User: A tryptophan sits in a loop at this site on GlpE, a bacterial thiosulfate sulfurtransferase. What does the surface around it want from a nanobody?

Target: MEFLLPSAAHQFLQANANALFVDCRSEMEYLFVGHPAGAIHVAWNDGPDWEINPHFVPSVRKLAGAGGERPVLLICRSGNRSAAAGEALEAAGFRNVYGVLHGFEGDLDAVHHRNAVNGWRFDGLPWEQC

Starting nanobody: QLQLVESGGGLVQAGGSLRLSCTASGSTYNAGWFRQGPGKEREFVASIDGSGGSTYYADSVKGRFTISRDNAKNTLYLQMNSLKSEDTAVYYCAADEFTDSDPAIFHWGKGTRVTVSS

The predicted pose of the binder on its target:
């Protein structure tokens, strides 16, 4: 799967109206921290146990439809969950899977803060609360 | 483990004000308030980032409620003005741990009851 910088991912979504944008973070991260505008929430895992959601692939399939050709763009906090989720989608026959490099909140800075060096929200791209 | 304790709930007449507090046992990063009304699902109310610079509100409370924090006291506040009967709910504080974990790990308080009488 390919990872795109947040600005390139936003341009990709604008150029590909059929692309499915999936936020694979926990429900609390999606609702509470905020999420990219136009992203649909399908958790890869969630607390308190952080077990992989057994419905992740079926849920994405239901949204994307059959065939495996529709582009799917994944975003998480900083990219790690998107990589795991993307591998699961590719194993299930999805052929056009992308991730957002640095994710929604980006990497930690030198004092362990997020949203300070990179990421979708740091770049000022469209995002919402709730 | 991070513990959150809410206070400041009570009975108030419509049009009145209340200030809720949430004291954390340690440092938090993203923090905010949810509420659950009688027979309703838990809904988002307001959130604030670790620095206090970015605040977000549900449309139903925008302009009436103000979230703030005092990081020196590990305390989160919700100032609720112009209260309506629809604001009657149990209000829950939620926050993630100040860690470098990926994902964010959120904790909930036990809630504080707010009743708005007509």
């Amino acid at each position: 799967m390919e990872f795109l910088l947040p600005s390139a991912a936003h341009q990709f979504l604008q150029a590909n109206a059929n692309a499915l944008f999936v936020d694979c973070r926990s429900e609390m991260e999606y609702l509470f921290v905020g999420h990219p505008a136009g992203a649909i929430h399908v958790a890869w895992n969630d607390g308190p146990d952080w077990e992989i959601n057994p419905h992740f692939v079926p849920s994405v399939r239901k949204l994307a439809g059959a065939g495996g050709e529709r582009p799917v763009l994944l975003i998480c906090r900083s990219g790690n969950r998107s990589a795991a989720a993307g591998e699961a989608l590719e194993a299930a026959g999805f052929r056009n899977v992308y991730g957002v490099l640095h994710g929604f909140e980006g990497d930690l800075d030198a004092v362990h803060h997020r949203n300070a060096v990179n990421g979708w929200r740091f770049d000022g791209l469209p995002w919402e609360q709730c | 483990q991070l513990q959150l304790v809410e206070s400041g709930g009570g009975l108030v007449q419509a049009g009145g004000s209340l200030r809720l507090s949430c004291t954390a046992s340690g440092s938090t990063y993203n923090a905010g308030w949810f509420r659950q009304g009688p027979g309703k699902e838990r809904e988002f109310v307001a959130s604030i980032d670790g620095s206090g610079g970015s605040t977000y509100y549900a449309d139903s409370v925008k302009g009436r409620f103000t979230i703030s924090r005092d990081n020196a006291k590990n305390t989160l506040y919700l100032q609720m003005n112009s209260l309506k009967s629809e604001d009657t709910a149990v209000y829950y504080c939620a926050a993630d741990e100040f860690t470098d974990s990926d994902p964010a790990i959120f904790h909930w308080g036990k809630g504080t009851r707010v009743t708005v009488s007509s």

Model: We can compare each variant with the template, meaning the best design so far. All structures and effects come from comparing computed models of the interface, not from measurement. Numbering runs sequentially along each chain rather than following an antibody scheme.

User: Pick the word for the Asn30His variant's binding: stronger or weaker?

Model: Stronger, by prediction, so it becomes the template. The binder's Asn30 rests against target Val33. Histidine keeps that contact and adds a hydrogen bond to target Glu105, which plausibly outweighs binder Asp102 losing its packing against target Arg77.

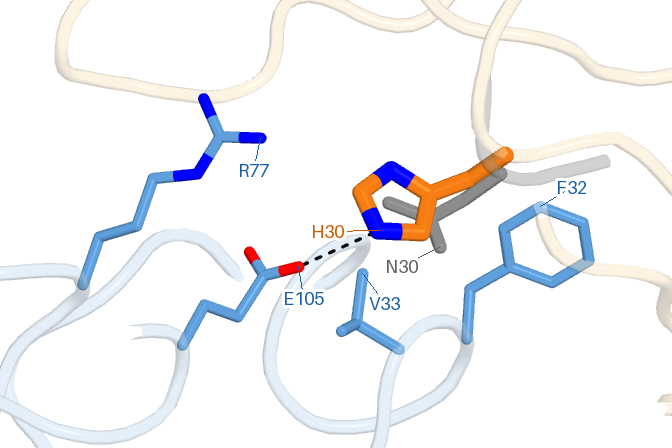
Asn30His, with the old side chain gray, the new one orange, and target Phe32, Val33, Arg77 and Glu105 blue. Throughout, dashed lines are the polar contacts of just the one model drawn; the discussion ignores those that don't recur across predictions.

User: His30Tyr: good idea or bad idea for binding?

Model: Neither, really. Predicted binding holds steady, and His30 stays. Tyrosine keeps the bond to target Glu105, adds one to Asn115 and reaches Phe32. However, binder Phe34 loses target Met28, and binder Ser101 loses a backbone hydrogen bond to target Arg114, so gains and losses may cancel.

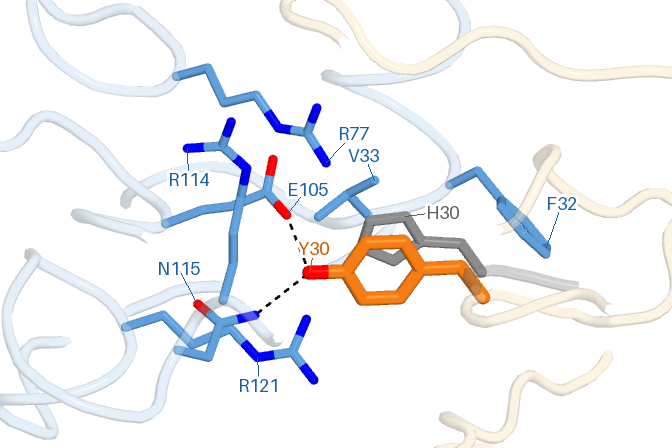
His30Tyr among target Phe32, Val33, Glu105 and Asn115.

User: Does Ile105Leu reduce the binder's affinity for the target?

Model: No, predicted affinity stays about as it is, and so does the template. Isoleucine only grazes the loop tryptophan, target Trp50. Leucine lies against the ring, but that closer contact brings no evident benefit.

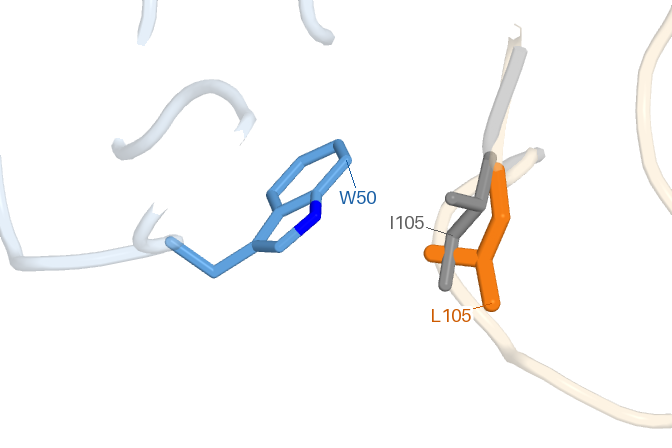
Ile105Leu beside target Trp50.

User: Would dropping Asp102Trp from the panel mean missing a better binder?

Model: No, drop it; predicted binding declines sharply. The binder's Asp102 hydrogen-bonds to target Ser78 and, through the backbone, to Arg77. The variant cannot be placed reliably on the target, so its contacts are unknown. A bulky, uncharged ring probably suits this polar, arginine-rich spot poorly.

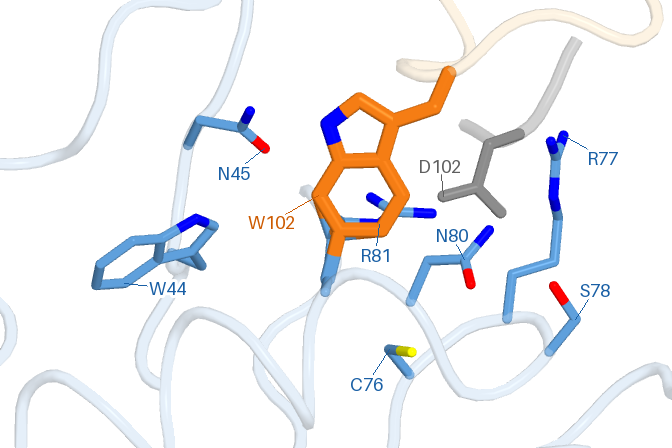
Asp102Trp near target Arg77, Ser78, Asn80 and Arg81.

User: Would one anticipate the Pro103Ile variant binding less well than the template?

Model: No, one would anticipate better binding, and the swap is carried forward. In the template, proline touches target Trp50, while isoleucine touches both Trp50 and Arg81. Binder Asp102 also gains a backbone hydrogen bond to that arginine, though binder Phe34 loses target Met28. The branched hydrocarbon seems to suit both the ring and the nonpolar stretch of the arginine.

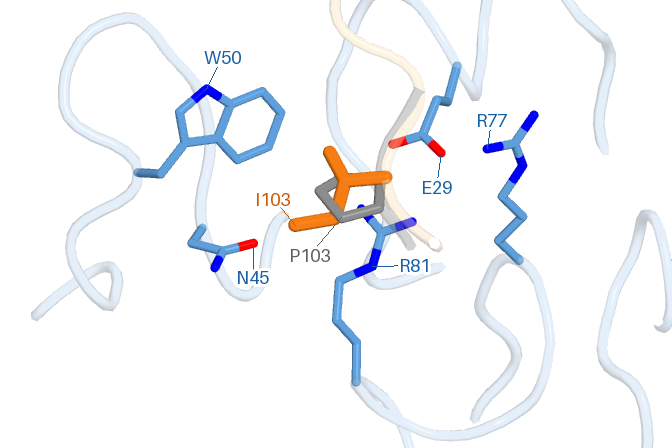
Pro103Ile with target Trp50, Arg77 and Arg81.

User: Does Ala94Tyr make the binder stick better to the target?

Model: Yes, it improves modelled binding and joins the template. Alanine scarcely reaches target Met28 and Phe32, whereas tyrosine settles against Phe32. Binder Phe44 and Ser47 stop packing on that ring, suggesting that the new aromatic contact is worth more than those it replaces.

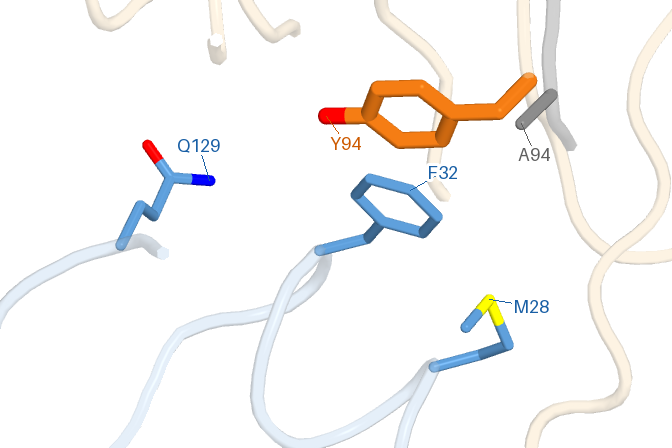
Ala94Tyr with target Met28, Phe32 and Gln129.

User: Take Ile105Leu again, on the current template: stronger or weaker?

Model: Much weaker, in the prediction, so Ile105 stays. Isoleucine now rests on target Trp50, and the leucine variant has no dependable bound arrangement. The same swap is neutral before Ile103 and Tyr94 enter the binder, so its effect appears to depend on context. The contacts do not explain the size of the drop.

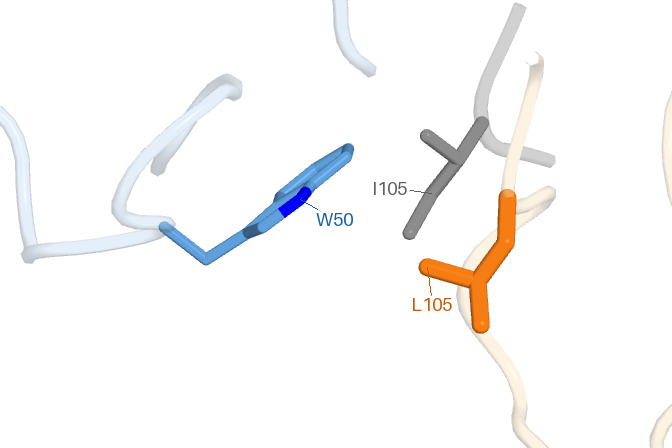
Ile105Leu on this template, next to target Trp50.

User: Tyr94Ile/Asp102Asn/Ile103Glu: good idea or bad idea?

Model: Predicted binding drops steeply, so the template is kept. In it, Tyr94 contacts target Phe32, Asp102 bonds to target Ser78, Asn80 and Arg81, and Ile103 touches target Trp50 and Arg81. The variant yields no trustworthy complex. It removes a ring, neutralizes an acid and puts a charge in place of a hydrocarbon, and any of these could be responsible.

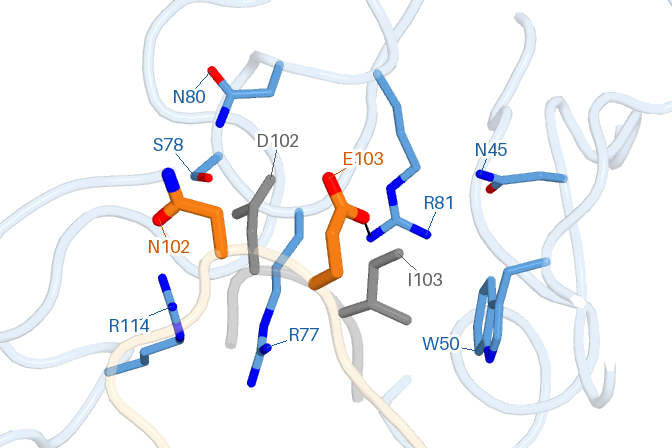
Asp102Asn and Ile103Glu near target Trp50, Ser78, Asn80 and Arg81.

User: Does Asp96Thr/Ile105Leu/Phe106Ile reduce affinity?

Model: Yes, it greatly reduces computed affinity and is set aside. The binder's Asp96 only brushes target Arg77, but its Ile105 meets target Trp50, and its Phe106 spans target Met28, Glu29, Phe32 and Val33. The variant's placement is too uncertain to read. Losing that broad ring may hurt, but Ile105Leu alone already causes a large drop on this template.

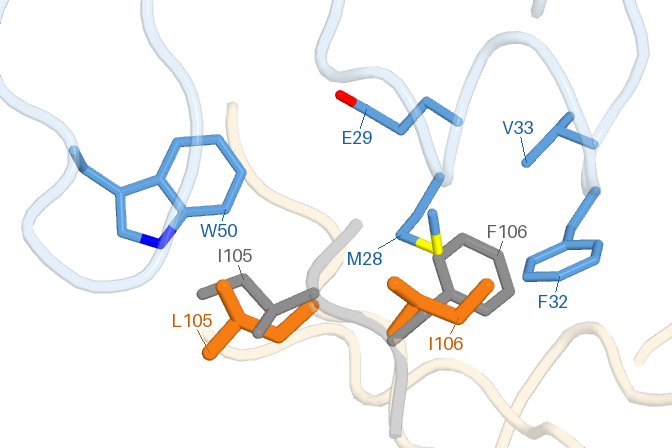
Phe106Ile and Ile105Leu, laid onto the template's pose, with target Met28, Glu29, Phe32, Val33 and Trp50.

User: If I leave out Ala104Arg, do I miss a better binder?

Model: No, leave it out; binding is predicted to fall heavily. The binder's Ala104 sits against target Glu29 and makes a backbone hydrogen bond to it. Arginine could in principle pair with that acid, but no convincing complex emerges. There may be too little room for so long a side chain.

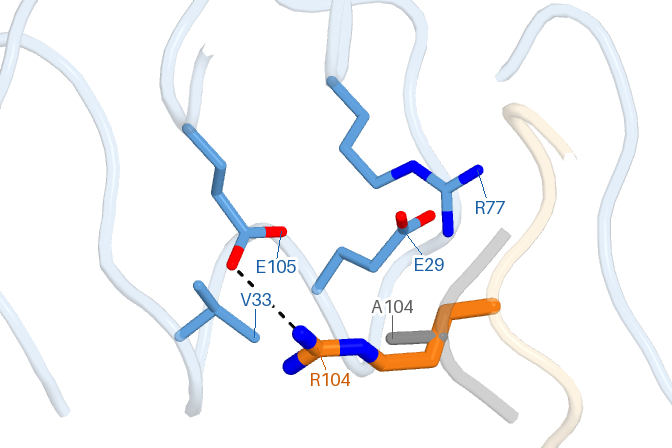
Ala104Arg among target Glu29, Val33, Arg77 and Glu105.

User: Would one expect Ile103Ala to bind less well than the template?

Model: Yes, far weaker binding is expected, and Ile103 stays. Alanine still touches target Trp50 but no longer reaches Arg81, and binder Asp102 loses its hydrogen bond to target Ser78. Together with the proline comparison, this suggests that a larger nonpolar side chain fills the space better and steadies its neighbor.

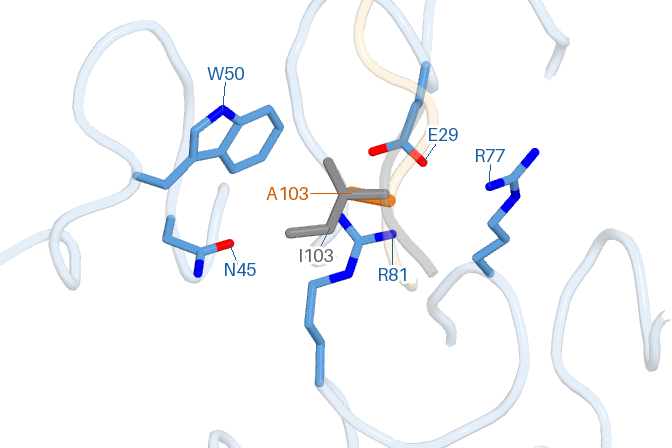
Ile103Ala with target Trp50, Arg77 and Arg81.

User: In your view, does Ser51Gly make the binder stick better?

Model: Yes, predicted binding improves, and the template takes Gly51. Both serine and glycine make only glancing contact with target His113, so the contacts do not explain the gain. Glycine may let the loop adopt a more comfortable backbone shape.

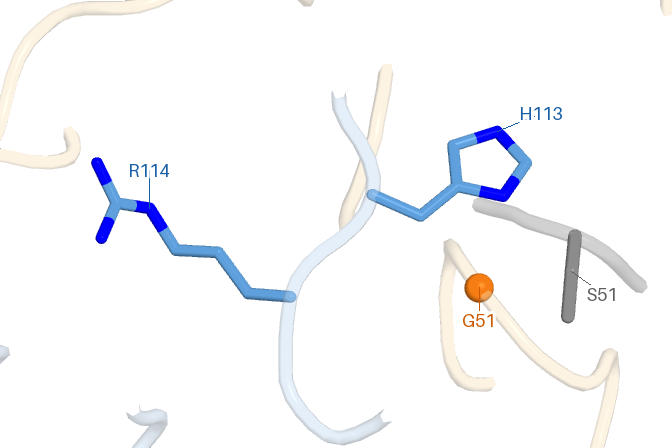
Ser51Gly beside target His113 and Arg114.

User: Which word fits the binding of Tyr94Arg/Asp102Glu/Ile103Met: stronger or weaker?

Model: Weaker by a wide margin, as modelled, and none of it is kept. The template uses these positions to engage target Phe32, Asn80, Arg81 and Trp50, while the variant finds no reliable fit. Glutamate preserves the charge and methionine the nonpolar character, so shape may matter, but the arginine could equally be the cause.

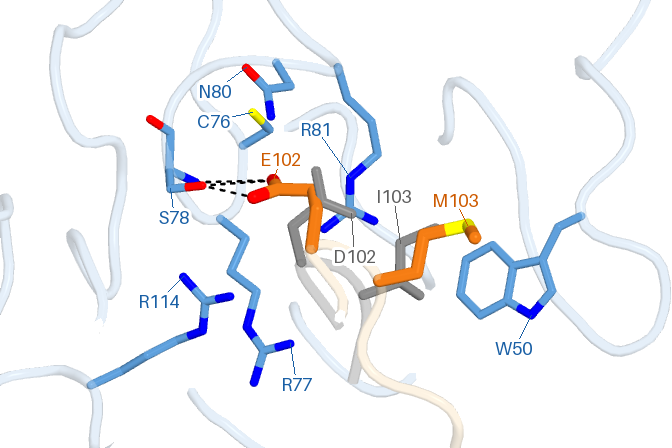
Asp102Glu and Ile103Met near target Trp50, Asn80 and Arg81.

User: And Ala31Thr/Gly52Asp/Asp96Glu, good idea or bad?

Model: Good idea by prediction: affinity rises, and all three swaps enter the template. Binder positions 31 and 52 have no consistent target contact before or after. At 96, aspartate hardly reaches target Arg77, while glutamate, one carbon longer, forms a salt bridge with it.

Elsewhere, binder Arg42 gains a salt bridge to target Glu27, binder Phe44 regains target Phe32, and binder Gly51 gains a backbone hydrogen bond to target His113. Binder Asp100 loses target Leu108 and Arg114, and binder Ser101 loses its bond to target Arg77. The Glu96 bridge is a plausible contributor, but no variant isolates it.

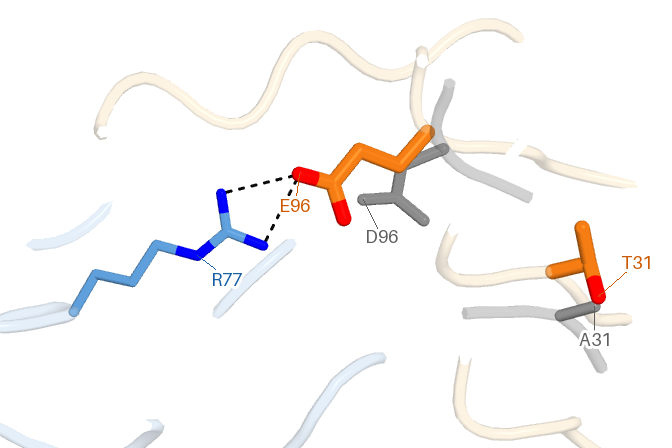
Asp96Glu and Ala31Thr with target Arg77.

User: Does Ile105Tyr reduce affinity?

Model: No, computed affinity is about the same, and the template keeps Ile105. Either side chain lies against target Trp50, though with tyrosine, binder Asp102 loses its backbone hydrogen bond to target Arg81. Since a larger ring is tolerated, bulk alone is unlikely to explain the earlier drop with leucine.

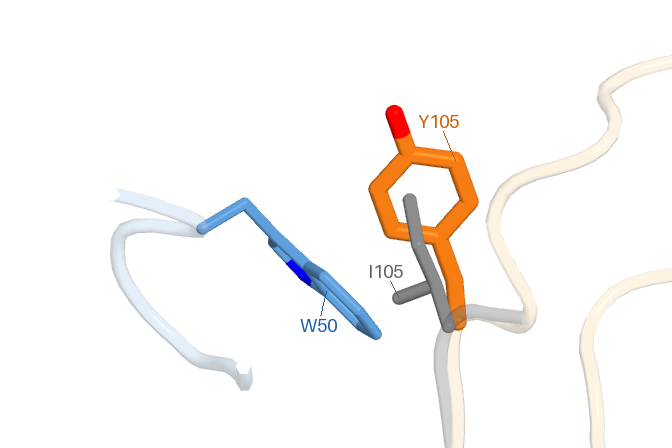
Ile105Tyr beside target Trp50.

User: Which design comes out best overall?

Model: The one carrying Asn30His/Ala31Thr/Ser51Gly/Gly52Asp/Ala94Tyr/Asp96Glu/Pro103Ile. It is predicted to bind far better than the starting nanobody, with a confidently modelled interface.

Its sequence: QLQLVESGGGLVQAGGSLRLSCTASGSTYHTGWFRQGPGKEREFVASIDGGDGSTYYADSVKGRFTISRDNAKNTLYLQMNSLKSEDTAVYYCYAEEFTDSDIAIFHWGKGTRVTVSS

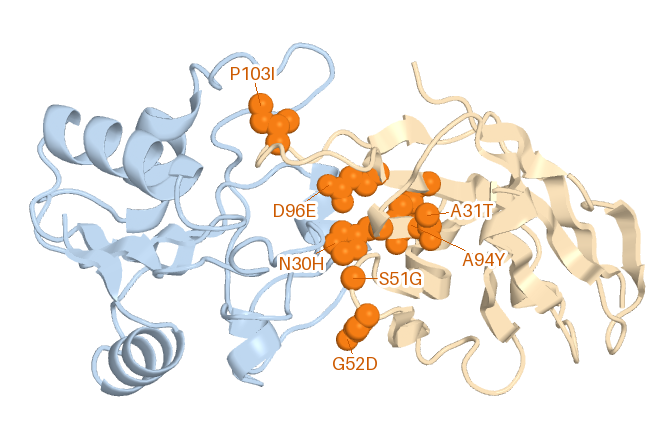
The whole final complex, with the target pale blue, the binder pale orange and the side chains that differ from the start as orange spheres.

User: So what does this target want from a binder?

Model: The predictions favor aromatic cover for the target's helical patch of Met28, Phe32 and Val33, supplied by binder Phe34, Phe44, Tyr94, Phe106 and Trp108. Against target Trp50, they favor isoleucine at binder 103, with isoleucine or tyrosine at 105.

Around these, they favor matched polar partners. Binder His30 bonds to target Glu105, binder Asp102 engages target Ser78, Arg81 and Arg114, and binder Glu96 pairs with target Arg77, though its individual value is untested. Small residues are preferred at binder 51 and 104.

In the binder, they disfavor tryptophan at 102, alanine at 103, arginine at 104 and, once Tyr94 and Ile103 are present, leucine at 105. Both joint replacements of 94, 102 and 103 also fare badly, so the predictions favor keeping tyrosine, aspartate and isoleucine there.